# A helical minibinder against an Acinetobacter DUF4325 protein

The binder covers a surface of the DUF4325 domain-containing protein from Acinetobacter where two helices lie beside a strand. Hydrophobic side chains line this patch, and acidic residues and loops border it.

Target sequence: MIKVFSLPYGDLASRTLAVPFRQMLETAFIEDKSSIIELDLKAVQSISESYADELFGILVKEFGVETVLDRMKIINADDYVLESIASVIDRRATNFC

Starting binder, a minibinder of 93 residues: SRRRLKRRVRKTNINLVLFNFAYSDFANDPLSLARKKRSVRKMKRLLKSIKKLIGKVKKKITKKLLRMMIKHFNLFKKQYKEAVAAYKAAAAQ

Modelled complex:
Amino acid sequence: MIKVFSLPYGDLASRTLAVPFRQMLETAFIEDKSSIIELDLKAVQSISESYADELFGILVKEFGVETVLDRMKIINADDYVLESIASVIDRRATNFC
Amino acid sequence: SRRRLKRRVRKTNINLVLFNFAYSDFANDPLSLARKKRSVRKMKRLLKSIKKLIGKVKKKITKKLLRMMIKHFNLFKKQYKEAVAAYKAAAAQ
Repeated sequence: MIKVFSLPYGDLASRTLAVPFRQMLETAFIEDKSSIIELDLKAVQSISESYADELFGILVKEFGVETVLDRMKIINADDYVLESIASVIDRRATNFC
Repeated sequence: SRRRLKRRVRKTNINLVLFNFAYSDFANDPLSLARKKRSVRKMKRLLKSIKKLIGKVKKKITKKLLRMMIKHFNLFKKQYKEAVAAYKAAAAQ
């Protein structure tokens, strides 16, 4: 029911490095449509707009903002990392409509 | 005014996402009591802002978007009440 994933240590800046992690999350979203996906960002020191968009923004584009908000939980993240992620999610959500 | 509407919708959505993160972080062990208190205060502030912003945009946005905003606002009100109760119980120990 709850699937837990940990993001890697450090400053997440490379869009290319975000792709495999996004693909893993895509699989988790598809495999069990009732599952909660919990992301542990304890190790994340910073996140670039490009990494956040590749990982979270594309998920919103694919599954819709409602599904991402209902099923994805982020824990242990610094406040301004969360703000960067929320900004990316919102930007893709406006494209949804 | 269309730029203002766009900014208000964006702020509403960002605050909804930020509430979700604050509630998830509050529920995660092992947060200190002080951090739990700070999270509860953040949730309260975000709910107030979300309610005000929804009021400002509700007649100008699509029905689908408004339904999504209200659905999450109502869920978050319930989650906030649960968090306050849990914090008070923990603080009493």

At the outset, the binder's first helix supplies most of the interface. Its V17, L18 and F21 meet the hydrophobic lining, while S24, D25 and N28 follow the target's strand into the adjoining loop. The second and third helices add contacts at the acidic margins.

Each step makes one mutation in the parent sequence, meaning the best design up to that point. However plausible, the structures and binding effects described here are only predictions, not measurements.

## The two ends of the contact surface

D29S in the binder is predicted to leave binding to the target about as it is. D29, in the loop after the first helix, has no lasting partner, whereas serine forms a hydrogen bond to target N76. A bond at the edge may do little more than replace one to water. The parent sequence stands.

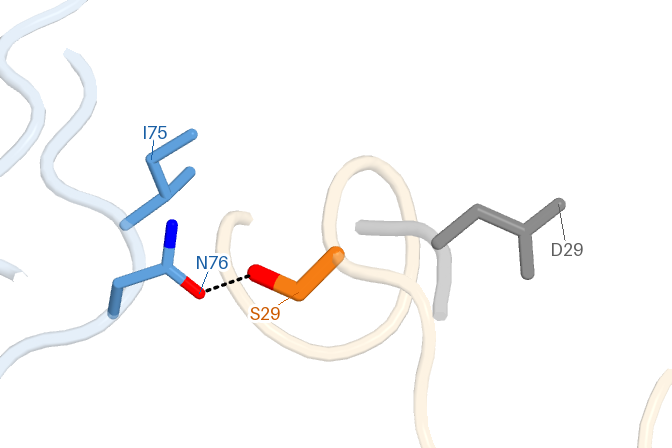
D29S near target I75 and N76, with the old side chain in gray, the new one in orange and target residues in blue. Dashes in these pictures mark polar contacts in a single prediction; only those that persist from model to model count as bonds in the text.

With I14A, predicted affinity improves over the parent sequence. Isoleucine lies against target S87 and D90, while alanine only grazes target I89 and A93. The binder shifts, bringing its N13 onto target V65, its L16 onto target L69 and its N20 into a hydrogen bond with the backbone of target M72. Some contacts with target L82, A86 and D90 are given up. Removing bulk probably lets the helix settle more favorably, and A14 is carried forward.

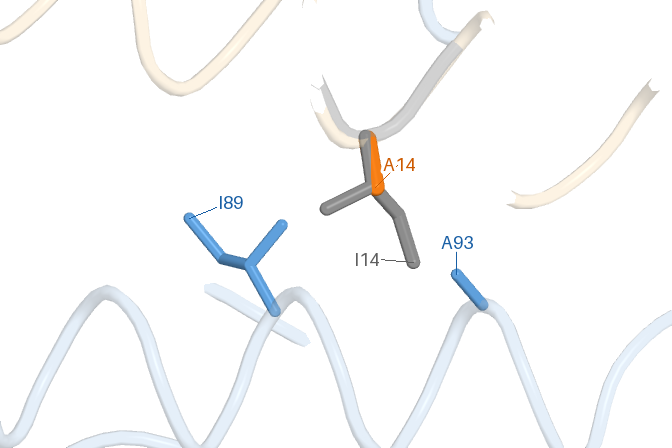
I14A near target I89 and A93, with the old binder laid onto the new pose.

## The strand and its adjoining loop

The modelled affinity conferred by N28L falls far below that of the parent sequence. Both side chains rest on target I75, and binder N20 gains a hydrogen bond to the backbone of target L69. These contacts do not explain so large a loss. The binder keeps N28.

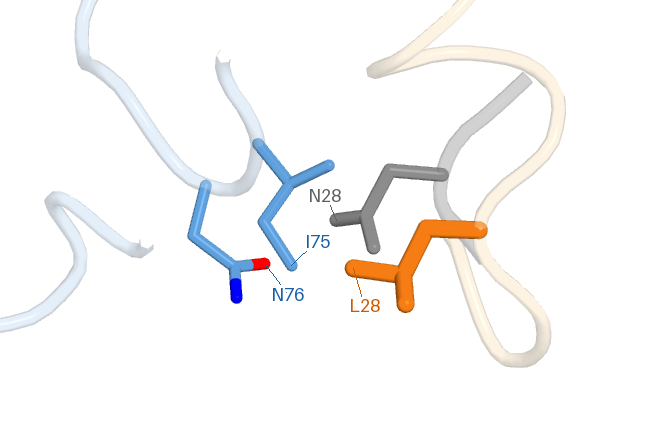
N28L beside target I75 and N76.

Binding after S24D is predicted to be weaker. Aspartate touches target K73 as serine does, but binder D25 loses its hydrogen bonds to the backbone of target I74 and N76 and sits near the like charge of target D79. Binder N20 also switches its backbone partner from target M72 to L69. A larger side chain seems to disturb the fit along the strand, so S24 stays.

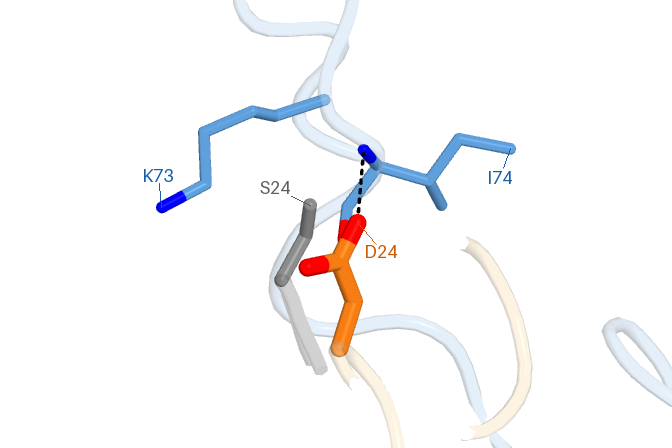
S24D beside target K73 and I74.

D25N leaves the binder's computed hold on the target far tighter. Asparagine preserves the hydrogen bonds to the backbone of target I74, N76 and A77 and the contact with target L82, and now also nestles against A77. Binder S24 gains a hydrogen bond to the backbone of target I74, and binder F21 reaches target K73. The amide has nearly the shape of aspartate, but it is neutral and can donate hydrogen bonds, which probably suits backbone carbonyls in an acidic neighborhood. N25 joins the parent sequence.

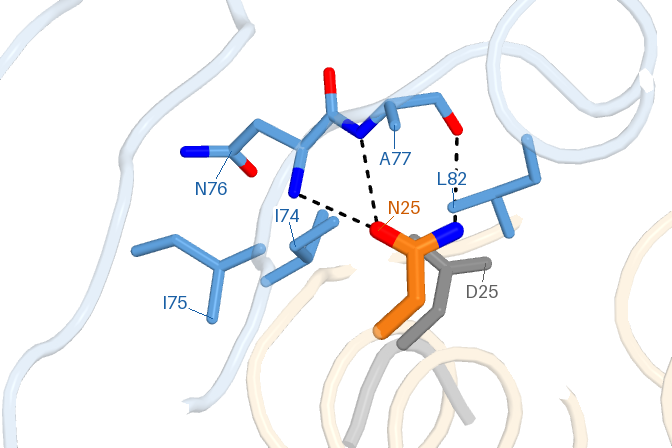
D25N among target I74, I75, N76, A77 and L82.

## The binder's amino terminus and the strand edge

K6Q in the binder makes little difference to predicted binding. Lysine has no persistent contact, and glutamine merely brushes target N95, while binder V9 picks up target C97. These peripheral contacts appear to be worth little, and K6 is retained.

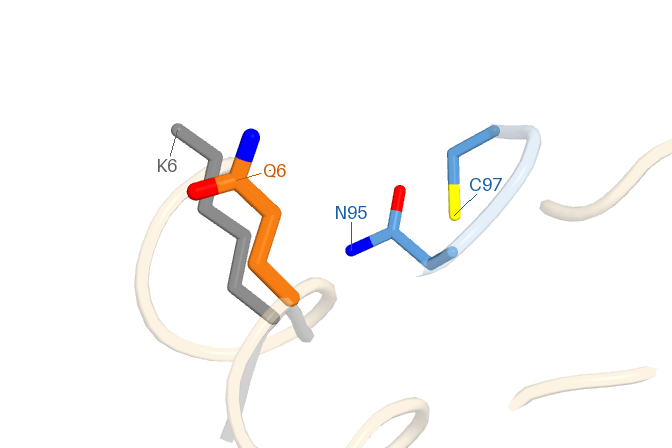
K6Q near target N95 and C97.

With S24V, computed affinity is greatly diminished relative to the parent sequence. Valine still meets target K73, but it has no hydroxyl, and the hydrogen bond to the backbone of target I74 disappears. Binder N20 and F21 both lose contact with target K73 as well. The branched side chain probably fits poorly so close to the strand, and it is not kept.

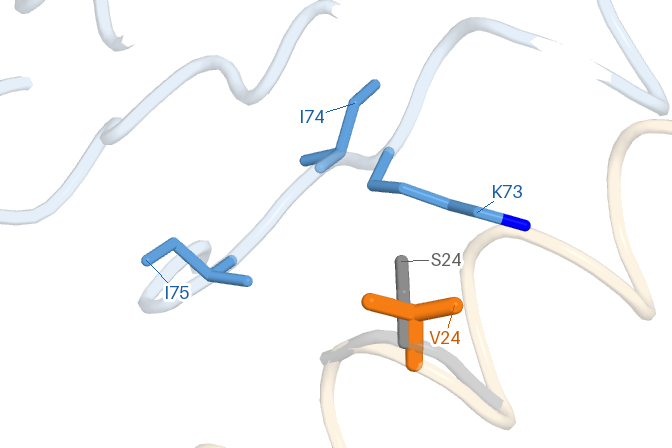
S24V beside target K73, I74 and I75.

The predicted affinity conferred by K6Y roughly equals that of the parent sequence. Unlike lysine, tyrosine finds a partner in target F96. Other contacts are exchanged: for example, binder K11 gains a salt bridge to target D90, while binder K71 loses one to target E66. Gains and losses may cancel, and the parent sequence is unchanged.

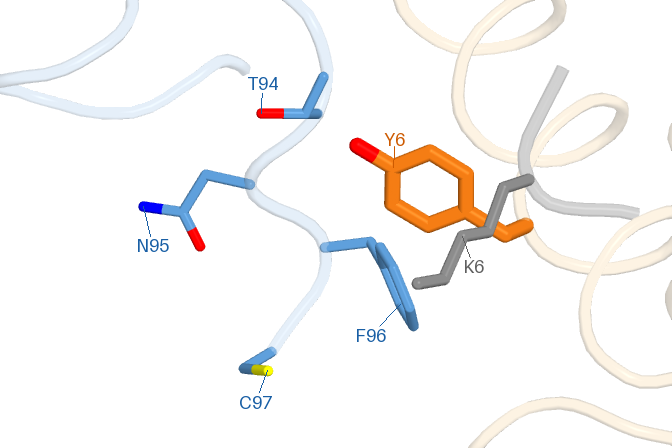
K6Y near target T94, N95, F96 and C97.

Binding after R2P is expected to be about the same. Neither residue engages the target steadily, although binder K11 again pairs with target D90 and binder F21 leaves target K73. Proline disrupts the middle of a helix but is often tolerated in the first turn, as it seems to be here. R2 remains.

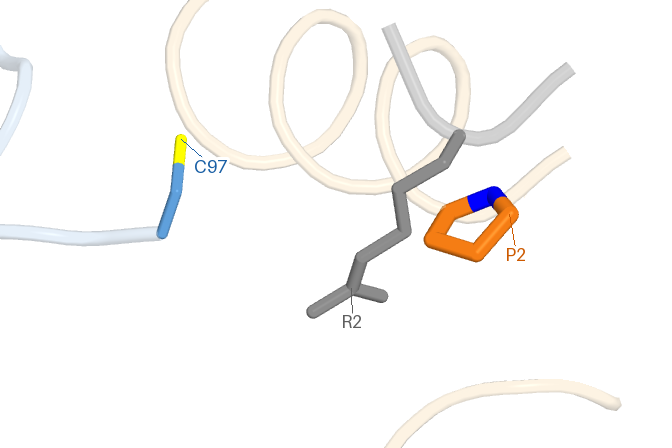
R2P shown with target C97.

N20W leaves the modelled hold on the target far looser. In the parent sequence, asparagine lies against target L69 and hydrogen-bonds to target K73 and the M72 backbone. With tryptophan, the binder cannot be placed reliably, so its contacts are unknown. The large ring presumably cannot reproduce the small amide's bonds, and the mutation is dropped.

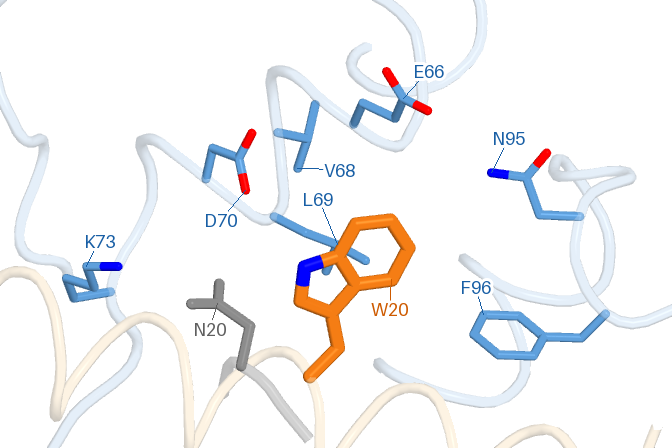
N20W shown with target E66, V68, L69, D70, K73, N95 and F96.

N20Y in the binder greatly weakens predicted binding. It too yields no trustworthy arrangement of the complex. Tyrosine can form hydrogen bonds, but its hydroxyl probably lies too far from the helix to replace those made to target M72 and K73. N20 is kept.

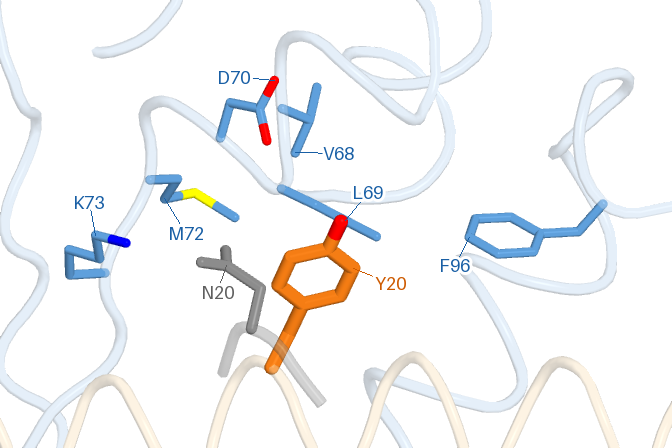
N20Y shown with target V68, L69, D70, M72, K73 and F96.

With R2E, the predicted affinity of the parent sequence is essentially retained. Glutamate, like arginine, makes no stable contact, which suggests that this position is too remote for its charge to matter. The mutation is not carried forward.

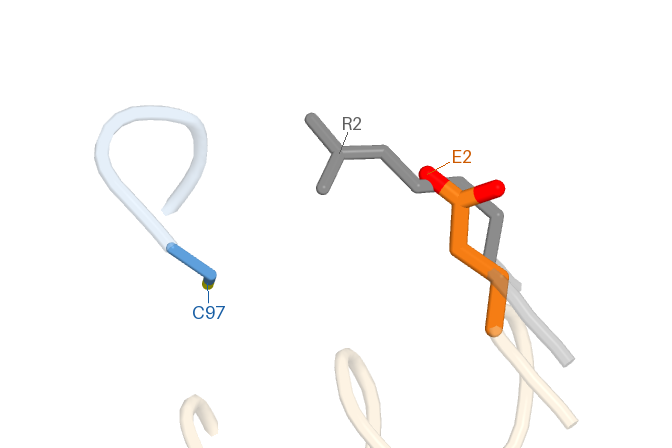
R2E shown with target C97.

The computed affinity conferred by S24N trails that of the parent sequence by a wide margin. Asparagine stays against target K73 but lacks serine's bond to the I74 backbone, and binder N20 trades its bonds to target M72 and K73 for one to the L69 backbone. Aspartate, valine and asparagine all redirect N20 toward that backbone, suggesting that position 24 has little room for anything larger than serine, polar or not. S24 stays.

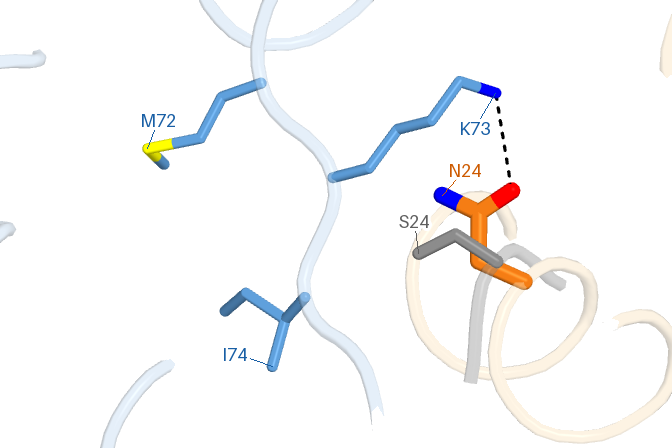
S24N beside target M72, K73 and I74.

## The hydrophobic center and its polar borders

Binding after L18H is predicted to be stronger. Histidine sits on target A86 just as leucine does. Farther away, binder R35 gains a salt bridge to target D79, and binder K71 loses its bridge to target E66. A more polar residue may suit a site flanked by target E83 and D90, though the local contacts do not establish the cause. H18 enters the parent sequence.

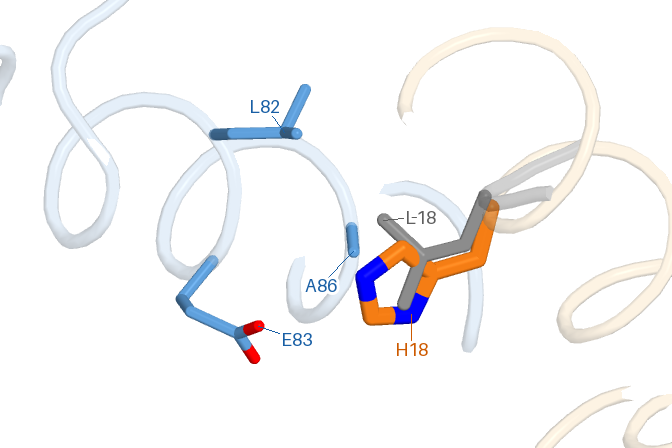
L18H near target L82, E83 and A86.

R10E leaves the predicted hold on the target much as it was. Arginine lies along target D90, R91 and A93 and hydrogen-bonds to the D90 backbone, whereas glutamate touches only A93. The arginine's contacts therefore seem to contribute less than their extent suggests. R10 is retained.

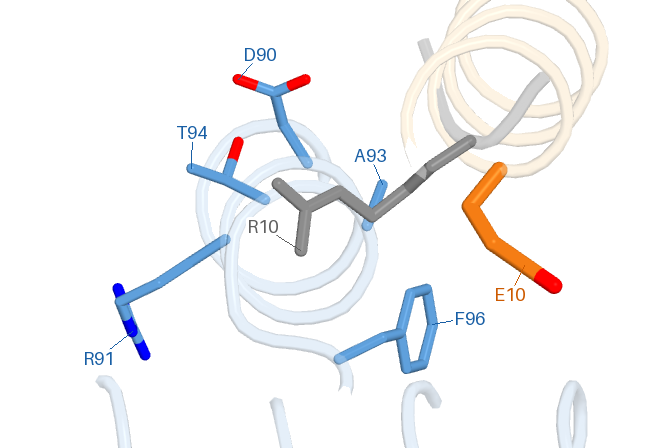
R10E near target D90, R91, A93, T94 and F96.

F21Y in the binder weakens modelled binding. Phenylalanine occupies a pocket formed by target V68, M72, K73, I74, L82, I85 and I89. Tyrosine remains there but loses V68 and L82, while binder V17 and F76 part from target V68 and L69, respectively. The likely cost is placing a hydroxyl among hydrophobic side chains, and F21 stays.

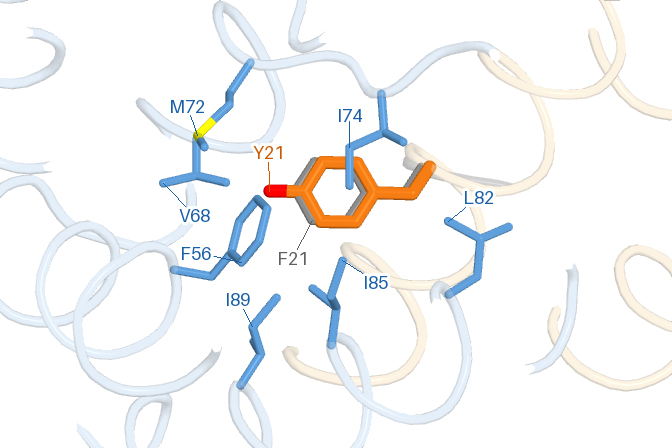
F21Y among target F56, V68, M72, I74, L82, I85 and I89.

With N20I, predicted affinity drops sharply from that of the parent sequence. No dependable binding geometry emerges. Isoleucine is much smaller than the aromatic replacements, so their shared fault is plausibly the loss of the amide that bonds to target M72 and K73. The binder keeps N20.

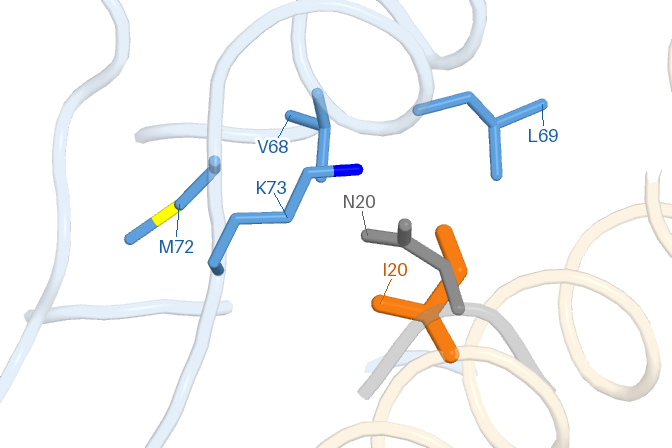
N20I near target V68, L69, M72 and K73, with the variant laid onto the earlier design's pose.

The expected affinity conferred by N25Y lies far below that of the parent sequence. Tyrosine gives up the hydrogen bonds to the backbone of target I74, N76 and A77 and rests against target D78, D79 and L82. The binder moves, gaining contacts with target A86, D90 and F96, but its V17 leaves target V68 and L69 and its N20 releases target M72. The ring apparently pushes the helix away from the strand, and the mutation is set aside.

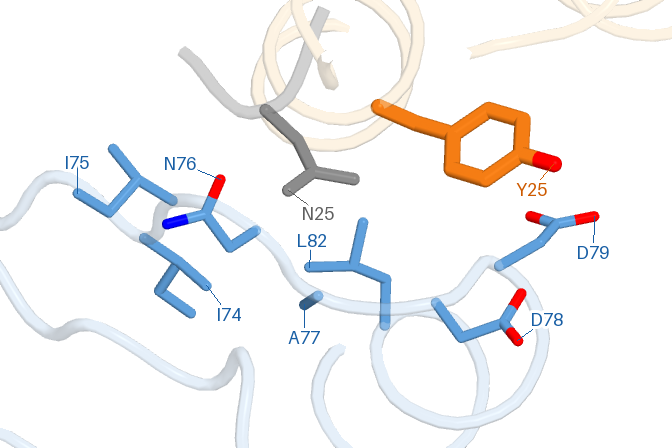
N25Y among target I74, I75, N76, A77, D78, D79 and L82.

Binding after H18K is computed to be about the same. Lysine keeps the contact with target A86 and adds a salt bridge to target D90, while binder R10 reaches target T94. The new ion pair may only repay the cost of shedding water and ordering a flexible side chain. H18 remains.

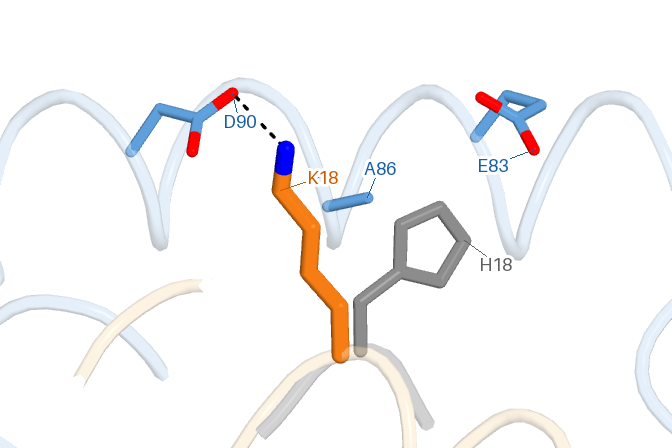
H18K near target E83, A86 and D90.

## The interface as a whole

The best design carries I14A, L18H and D25N, and it is predicted to bind far better than the starting binder.

Its sequence is: SRRRLKRRVRKTNANLVHFNFAYSNFANDPLSLARKKRSVRKMKRLLKSIKKLIGKVKKKITKKLLRMMIKHFNLFKKQYKEAVAAYKAAAAQ

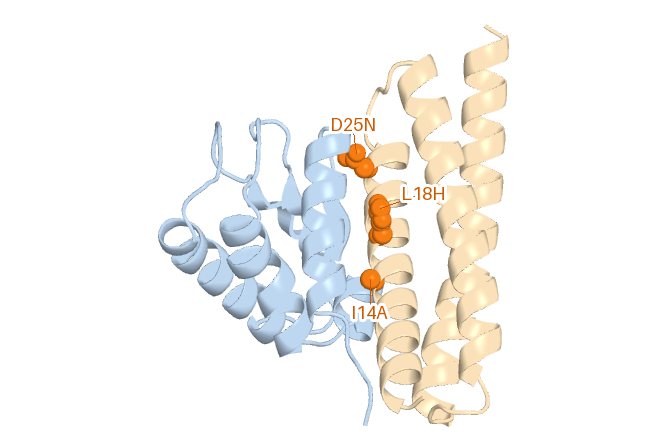
The whole final complex, with the target in pale blue, the binder in pale orange and the side chains changed by I14A, L18H and D25N as orange spheres.

The predictions favor a helix that sets hydrophobic side chains into the target's center and compact polar ones along its strand. Binder F21 fills the pocket, supported by V17, and does better without an added hydroxyl. Binder N20, S24 and N25 hydrogen-bond to the target backbone between M72 and A77. Asparagine is preferred at 20, the small serine at 24, and asparagine over either aspartate or tyrosine at 25. Binder position 28 also favors asparagine over leucine, for reasons that are unclear.

Facing the target's helix, the models prefer alanine to isoleucine at binder position 14, and histidine or lysine to leucine at 18. Binder positions 2, 6, 10 and 29 tolerate the substitutions tried, and extra contacts there bring no clear predicted gain. What the predictions most discourage is added bulk, hydrophobic substitution or negative charge in the polar row formed by binder positions 20, 24 and 25.